The binder covers a patch of a Bacteroidota SUKH-3 domain containing protein where strands present tyrosines and a leucine, bordered by polar and acidic loops. It is a 79-residue minibinder that meets this surface with two helices.

Target sequence: MNTLSGGTQSLLTNAGWYPGRTIFTIGYRFALWKDGYPWFSVVEEFLREFGSLRVTLPKHGQTDTFHFNVAEAVDDVDASWVQENYAERIGTNKLCVIGQAHNDYLLLFMSDAGKVYGGYDDYLCFIADSGVEAIEALCQNSPVQEIPERE

Starting binder: MSEEEKKELKEEKKELLRELWKLAKEAGPEARKISIERIFQVLRVYEKYKEGVKKEKREEGEKGGKPSLSSLKSILFSN

All structures here are modelled and all binding effects predicted from them, with nothing measured. Mutations are in the binder, and each variant is built from and compared with the reference, the best design so far.

Problem 1. Suppose K13V/L17Y/L43I is introduced. What happens to binding?

Solution. It is predicted to improve greatly, and this variant becomes the reference. On helix 1, L17 lies against target Y105 and Y120. Y17 keeps Y120, reaches target D121, and hydrogen-bonds to target D122 and the Y123 backbone. Tyrosine plausibly suits this boundary, offering a ring to the aromatic patch and a hydroxyl to its polar rim. V13 only grazes target Y105, where K13 rested, while I43 on helix 2 keeps Y105 and adds target Y120. The pose also shifts, trading binder K14's salt bridge with target D76 for one between binder R18 and target D121, so no single mutation can take the credit.

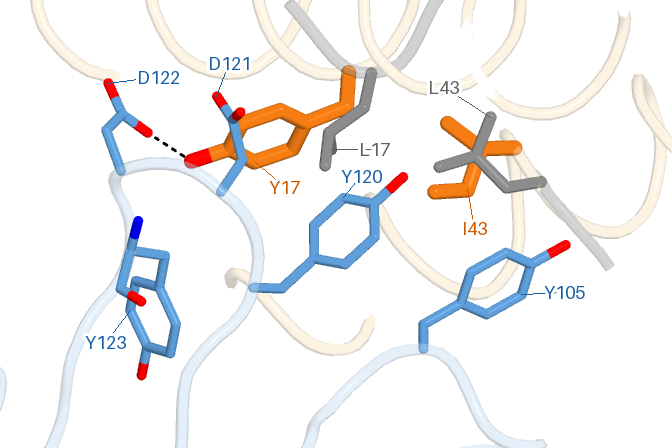
L17Y/L43I near target Y105, Y120 and D122, with the old binder laid onto the new pose, old side chains gray, new ones orange and target residues blue. Throughout, dashed lines are the polar contacts of just the one model drawn; the text follows the consensus of the predictions, so the two can differ.

Problem 2. Does Q41N/R44Q/E47D improve or worsen binding?

Solution. It worsens predicted binding sharply, and no reliable pose emerges. In the reference, Q41 touches target Q62, R44 hydrogen-bonds to the target's T63 backbone, and E47 to target Y105. All three helix 2 side chains become shorter and may fall short of these partners.

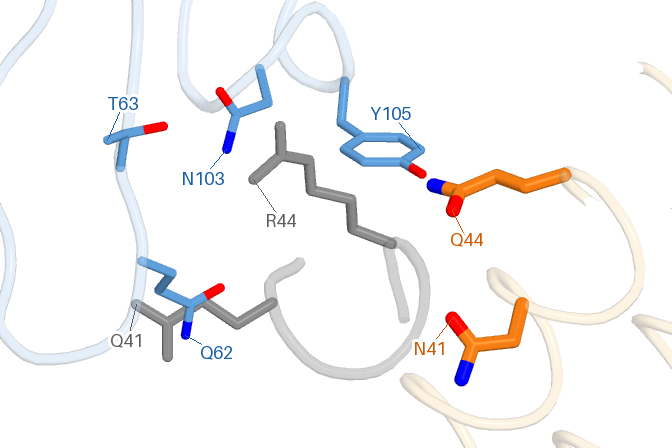
R44Q/Q41N, overlaid on the earlier pose, beside target Q62, T63, N103 and Y105.

Problem 3. Compare R38M/F40W/S78R with the reference: which binds more tightly?

Solution. The variant is predicted to, and it becomes the reference. On helix 2, W40 retains the phenylalanine's contacts with target H102, Y105, L106 and Y120 and extends to Y123. Positions 38 and 78 make no lasting contact before or after. A larger ring covering more of the aromatic patch is thus the likeliest explanation, although F40W is not tested alone.

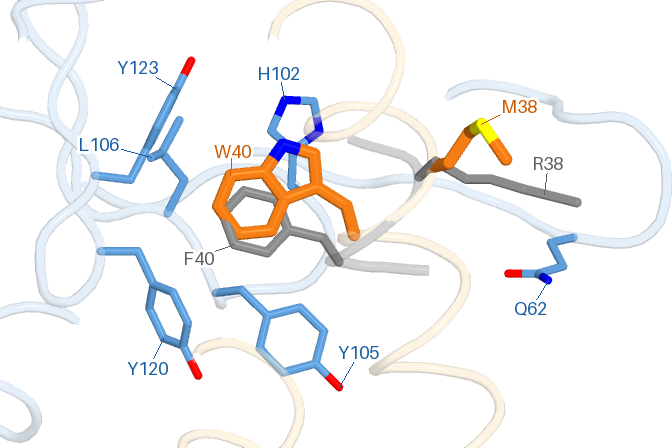
F40W/R38M with target H102, Y105, L106, Y120 and Y123.

Problem 4. Consider V13K/M38A/V45Q. Does it raise, lower or preserve binding?

Solution. It lowers predicted binding a great deal. The mutated residues' contacts hardly explain this: positions 13 and 45 only brush the target either way, and 38 has no steady partner. The effect may be indirect, as binder K10 loses its salt bridge to target D76, though binder E37 gains one to target K59.

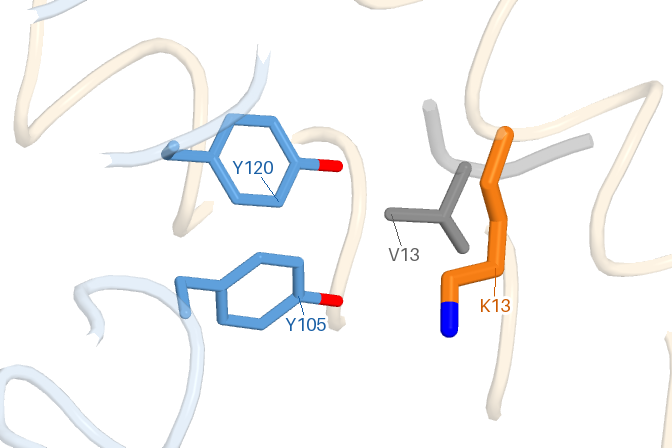
V13K beside target Y105 and Y120.

Problem 5. Is binding preserved in Y17L/W40M/R44Q?

Solution. No, it is predicted to fall steeply, with no dependable pose. Leucine cannot supply Y17's side-chain hydrogen bonds, methionine lacks W40's broad face, and glutamine has less reach than R44. Any of these could contribute.

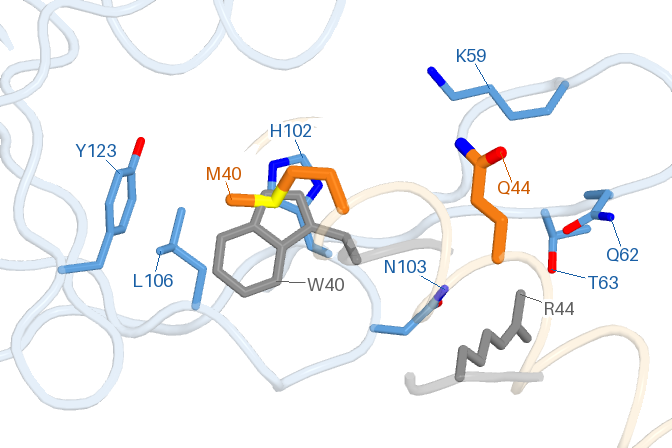
W40M/R44Q among target T63, H102, N103, L106 and Y123.

Problem 6. Suppose the binder carries W40M/Q41L/R44Q. How does binding respond?

Solution. It is expected to weaken greatly. Of the tryptophan's partners, M40 keeps only target Y120. Q44 hydrogen-bonds to target N103 instead of T63, and position 41 stays marginal. Lost aromatic packing is a plausible cause, but cannot be separated from the other changes.

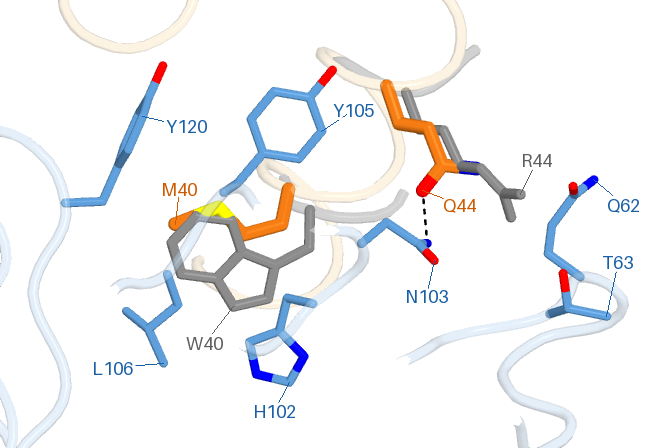
W40M/R44Q with target T63, N103, Y105 and Y120.

Problem 7. Can you tell whether V13K/E37R/R44K helps or hurts binding?

Solution. It hurts badly in the prediction. K13 has no steady contact, K44 loses arginine's hydrogen bonds to target T63, and binder Y17 lets go of the target's Y123 backbone. R37 gains hydrogen bonds to target H102 and N141, but brings a positive charge close to target K59, which may offset them.

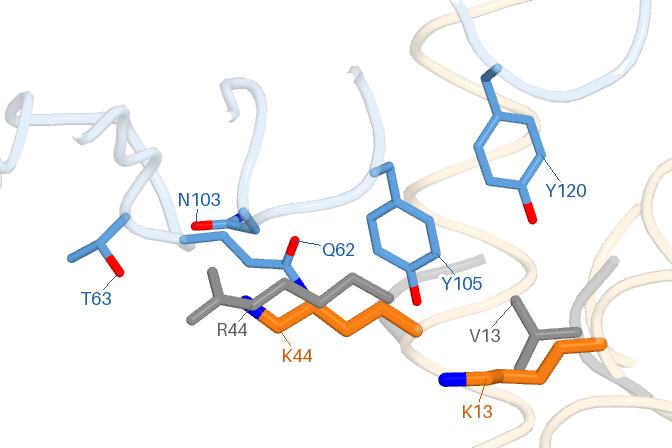
R44K/V13K near target T63, N103, Y105 and Y120.

Problem 8. Which binds more tightly, R32Y/I43M/V45T or the reference?

Solution. The reference, by a wide predicted margin. The variant cannot be placed reliably. Tyrosine removes the charge behind R32's salt bridge to target E146, and flexible methionine may sit less well than I43 against target Y105. V45 has little contact to lose.

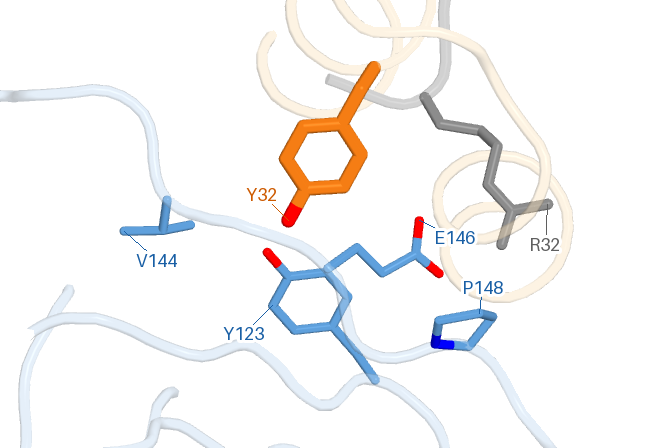
R32Y, overlaid on the earlier pose, near target Y123, E146 and P148.

Problem 9. Consider W21M/R32Q/W40N. Does binding rise, fall or hold?

Solution. Computed binding falls far, leaving no convincing pose. In the reference, W21 rests on target Y123 and E146, R32 pairs with that same glutamate, and W40 spans the aromatic patch. Removing both large rings and the charge probably strips away too much of this support.

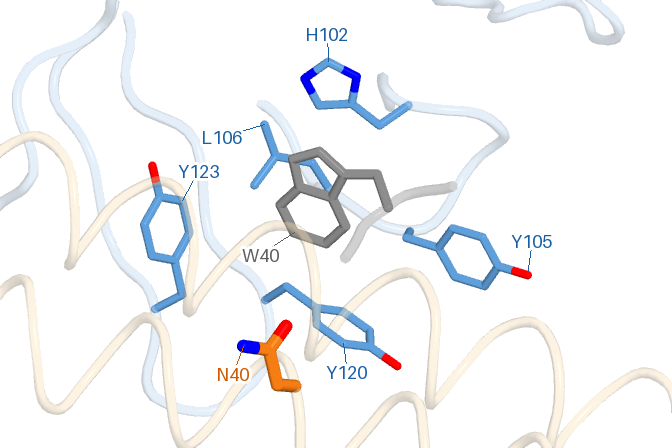
W40N, overlaid on the earlier pose, with target H102, Y105, L106, Y120 and Y123.

Problem 10. Does K25Y/R32K/E47D preserve binding?

Solution. No, predicted binding is much reduced and the pose is uncertain. Tyrosine cannot replace K25's salt bridge to target D122. The other mutations keep their charges but shorten the reach toward target E146 and Y105, so geometry may matter too.

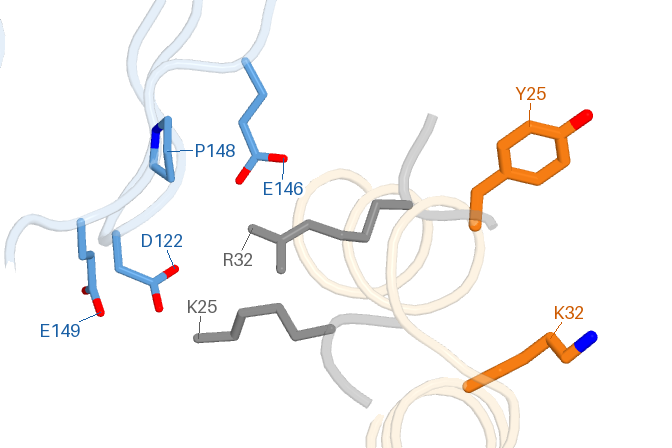
K25Y/R32K, overlaid on the earlier pose, near target D122, E146 and E149.

Problem 11. Suppose Y17R/I36F/R44F is made. What becomes of binding?

Solution. It is predicted to weaken severely, without a trustworthy pose. Arginine lacks the ring that Y17 sets against target Y120, and phenylalanine may crowd the spot where I36 meets target Y123. F44 cannot make arginine's hydrogen bonds, but its share of the loss is unknown.

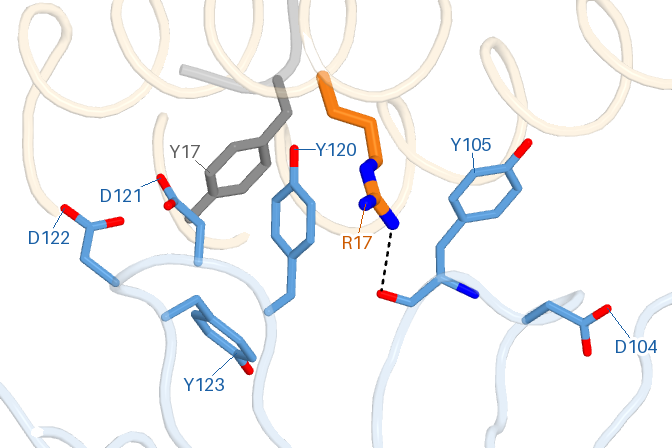
Y17R with target Y120, D121, D122 and Y123.

Problem 12. Can you tell whether R32T/E37Y/R44Q strengthens or weakens binding?

Solution. It weakens modelled binding greatly, and no clear pose results. E37 only skims target H102 and N141, so the more evident sacrifices are R32's salt bridge to target E146 and R44's reach to target T63. A bulky Y37 could also interfere.

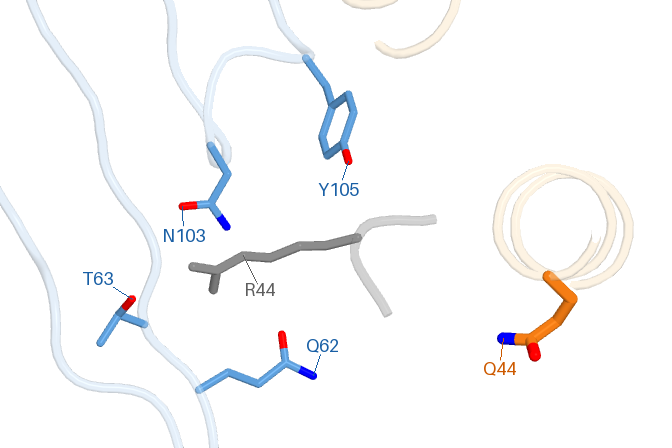
R44Q, overlaid on the earlier pose, beside target Q62, T63, N103 and Y105.

Problem 13. Compare R18M/R44F/E47A with the reference: which holds the target more tightly?

Solution. Neither; their predicted binding is about equal, and the reference stays. M18 gives up the salt bridge to target D121, and A47 the hydrogen bond to target Y105. F44 loses the bonds to target T63 but lies against target D64, H102 and N103. This new packing may compensate, or the lost polar contacts may be worth little. Either way, R18, R44 and E47 are not indispensable, which cautions against blaming earlier losses on them alone.

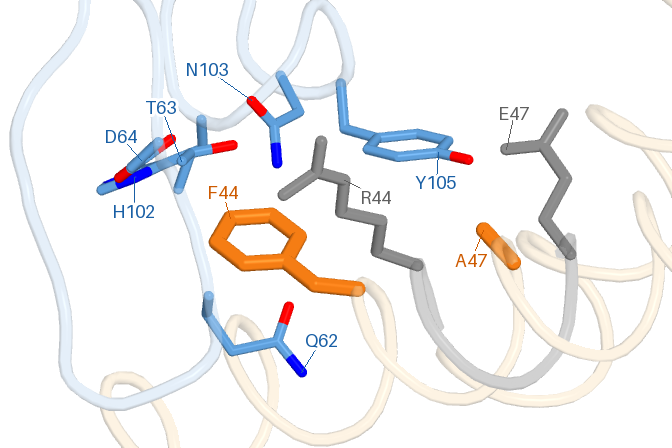
R44F/E47A among target T63, D64, H102, N103 and Y105.

Problem 14. Consider V13K/Y17R/I43L. Is binding raised, lowered or preserved?

Solution. It is greatly lowered in the prediction, with no settled pose. Positions 13 and 43 revert to their starting residues, while 17 becomes positive. Arginine might seem suited to target D121 and D122, but the result suggests that charge does not replace tyrosine's ring and hydroxyl, at least in this combination.

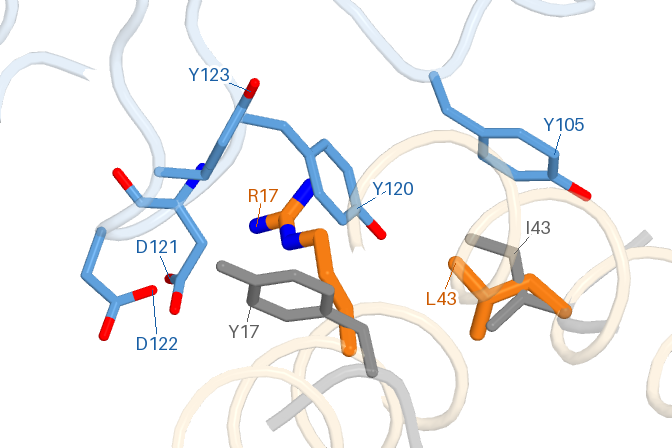
Y17R/I43L, overlaid on the earlier pose, with target Y105, Y120, D121 and D122.

Problem 15. Is binding maintained in Y17N/W21R/I36R?

Solution. No, a large drop is predicted. N17 still touches target Y120 and hydrogen-bonds to D122, but misses the target's Y123 backbone. R21 forms salt bridges with target D122 and E146, while binder K25 and R32 lose theirs to those same residues, so the new pairs may merely replace old ones. R36 still meets target Y123, but puts a charge where a nonpolar side chain may fit better.

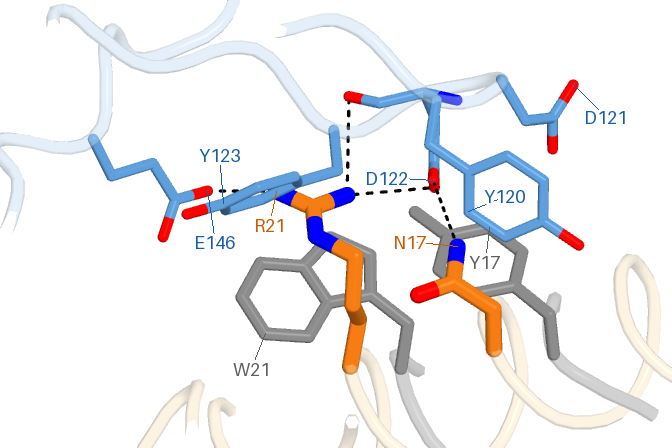
W21R/Y17N near target Y120, D122, Y123 and E146.

Problem 16. Suppose Y17L/I36S/R44Q is introduced. How does binding change?

Solution. It is expected to weaken greatly, and the pose is unresolved. Leucine lacks Y17's hydroxyl, serine offers target Y123 less surface than I36 does, and glutamine may miss target T63. The cost could be spread over both helices.

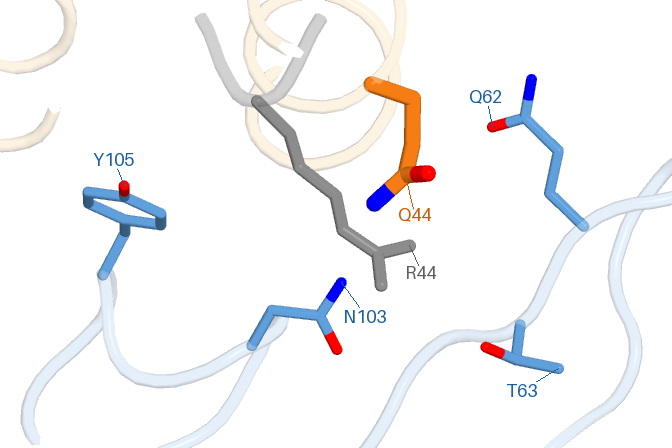
R44Q with target Q62, T63, N103 and Y105.

Problem 17. Can you tell whether R32F/R44K/V45L improves or worsens binding?

Solution. It worsens computed binding markedly, giving no reliable placement. F32 cannot form a salt bridge with target E146, and K44 keeps arginine's charge without its flat, multiply hydrogen-bonding tip. Either may matter more than the change at 45, where valine only grazes target Q62.

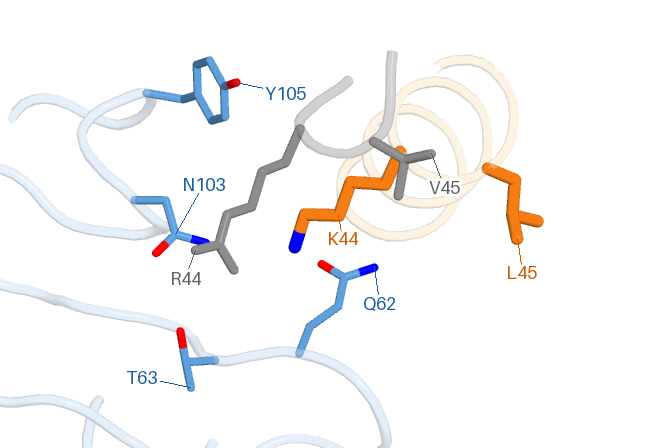
R44K/V45L, overlaid on the earlier pose, beside target Q62, T63, N103 and Y105.

Problem 18. Between V13A/I36L/W40Y and the reference, which binds more tightly?

Solution. The reference is predicted to bind far more tightly, and the variant finds no convincing pose. These mutations look conservative, yet they shrink position 13, alter the branching against target Y123 and put a smaller, hydroxyl-bearing ring on the aromatic patch. Exact shape seems to matter as well as chemical class.

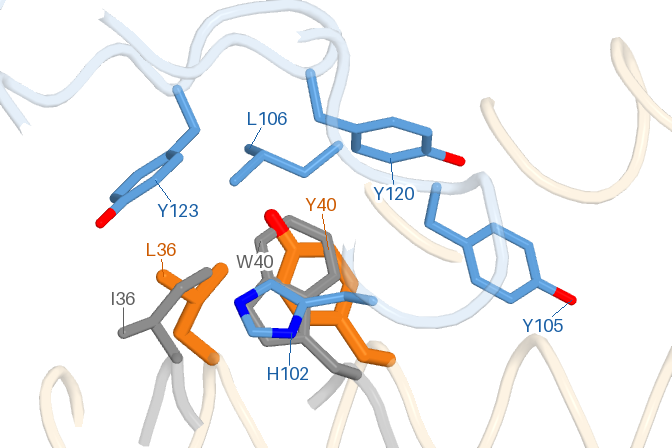
W40Y/I36L with target H102, Y105, L106, Y120 and Y123.

The best design overall comes from Problem 3. It carries K13V/L17Y/R38M/F40W/L43I/S78R, has a confidently modelled interface, and is predicted to bind far better than the start.

Final binder: MSEEEKKELKEEVKELYRELWKLAKEAGPEARKISIEMIWQVIRVYEKYKEGVKKEKREEGEKGGKPSLSSLKSILFRN

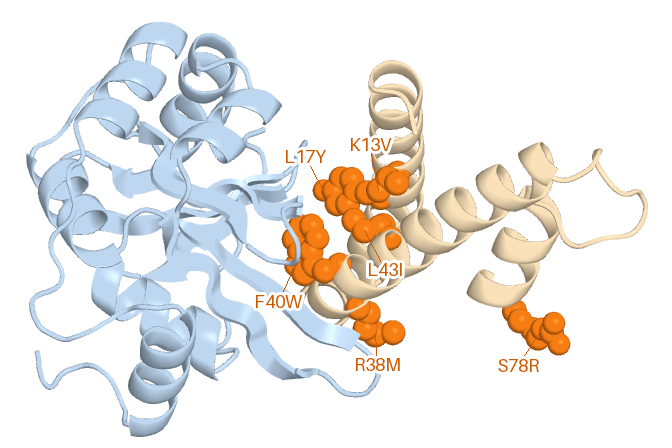
The final complex, with the target pale blue, the binder pale orange and side chains that differ from the start as orange spheres.

The predictions favor a binder that covers the target's tyrosines with closely fitting aromatic and nonpolar side chains. Binder W40 spans target H102, Y105, L106, Y120 and Y123, supported by W21 and I36 against Y123 and by I43 against Y105. At binder position 17 they favor tyrosine, which combines packing with hydrogen bonds to target D122 and the Y123 backbone, with valine nearby at 13.

Around this core, the favored design sets positive residues against the acidic rim: binder K10, R18, K25 and R32 pair with target D76, D121, D122 and E146, respectively. Binder position 44 accommodates arginine, or phenylalanine when accompanied by R18M/E47A.

Changes to avoid in the binder include replacing Y17, W21 or I36, shrinking W40, giving up K25 or R32, and placing lysine at 13, glutamine or lysine at 44, or aspartate at 47. Each appears only alongside other mutations, so these are inferences from predicted losses rather than isolated effects.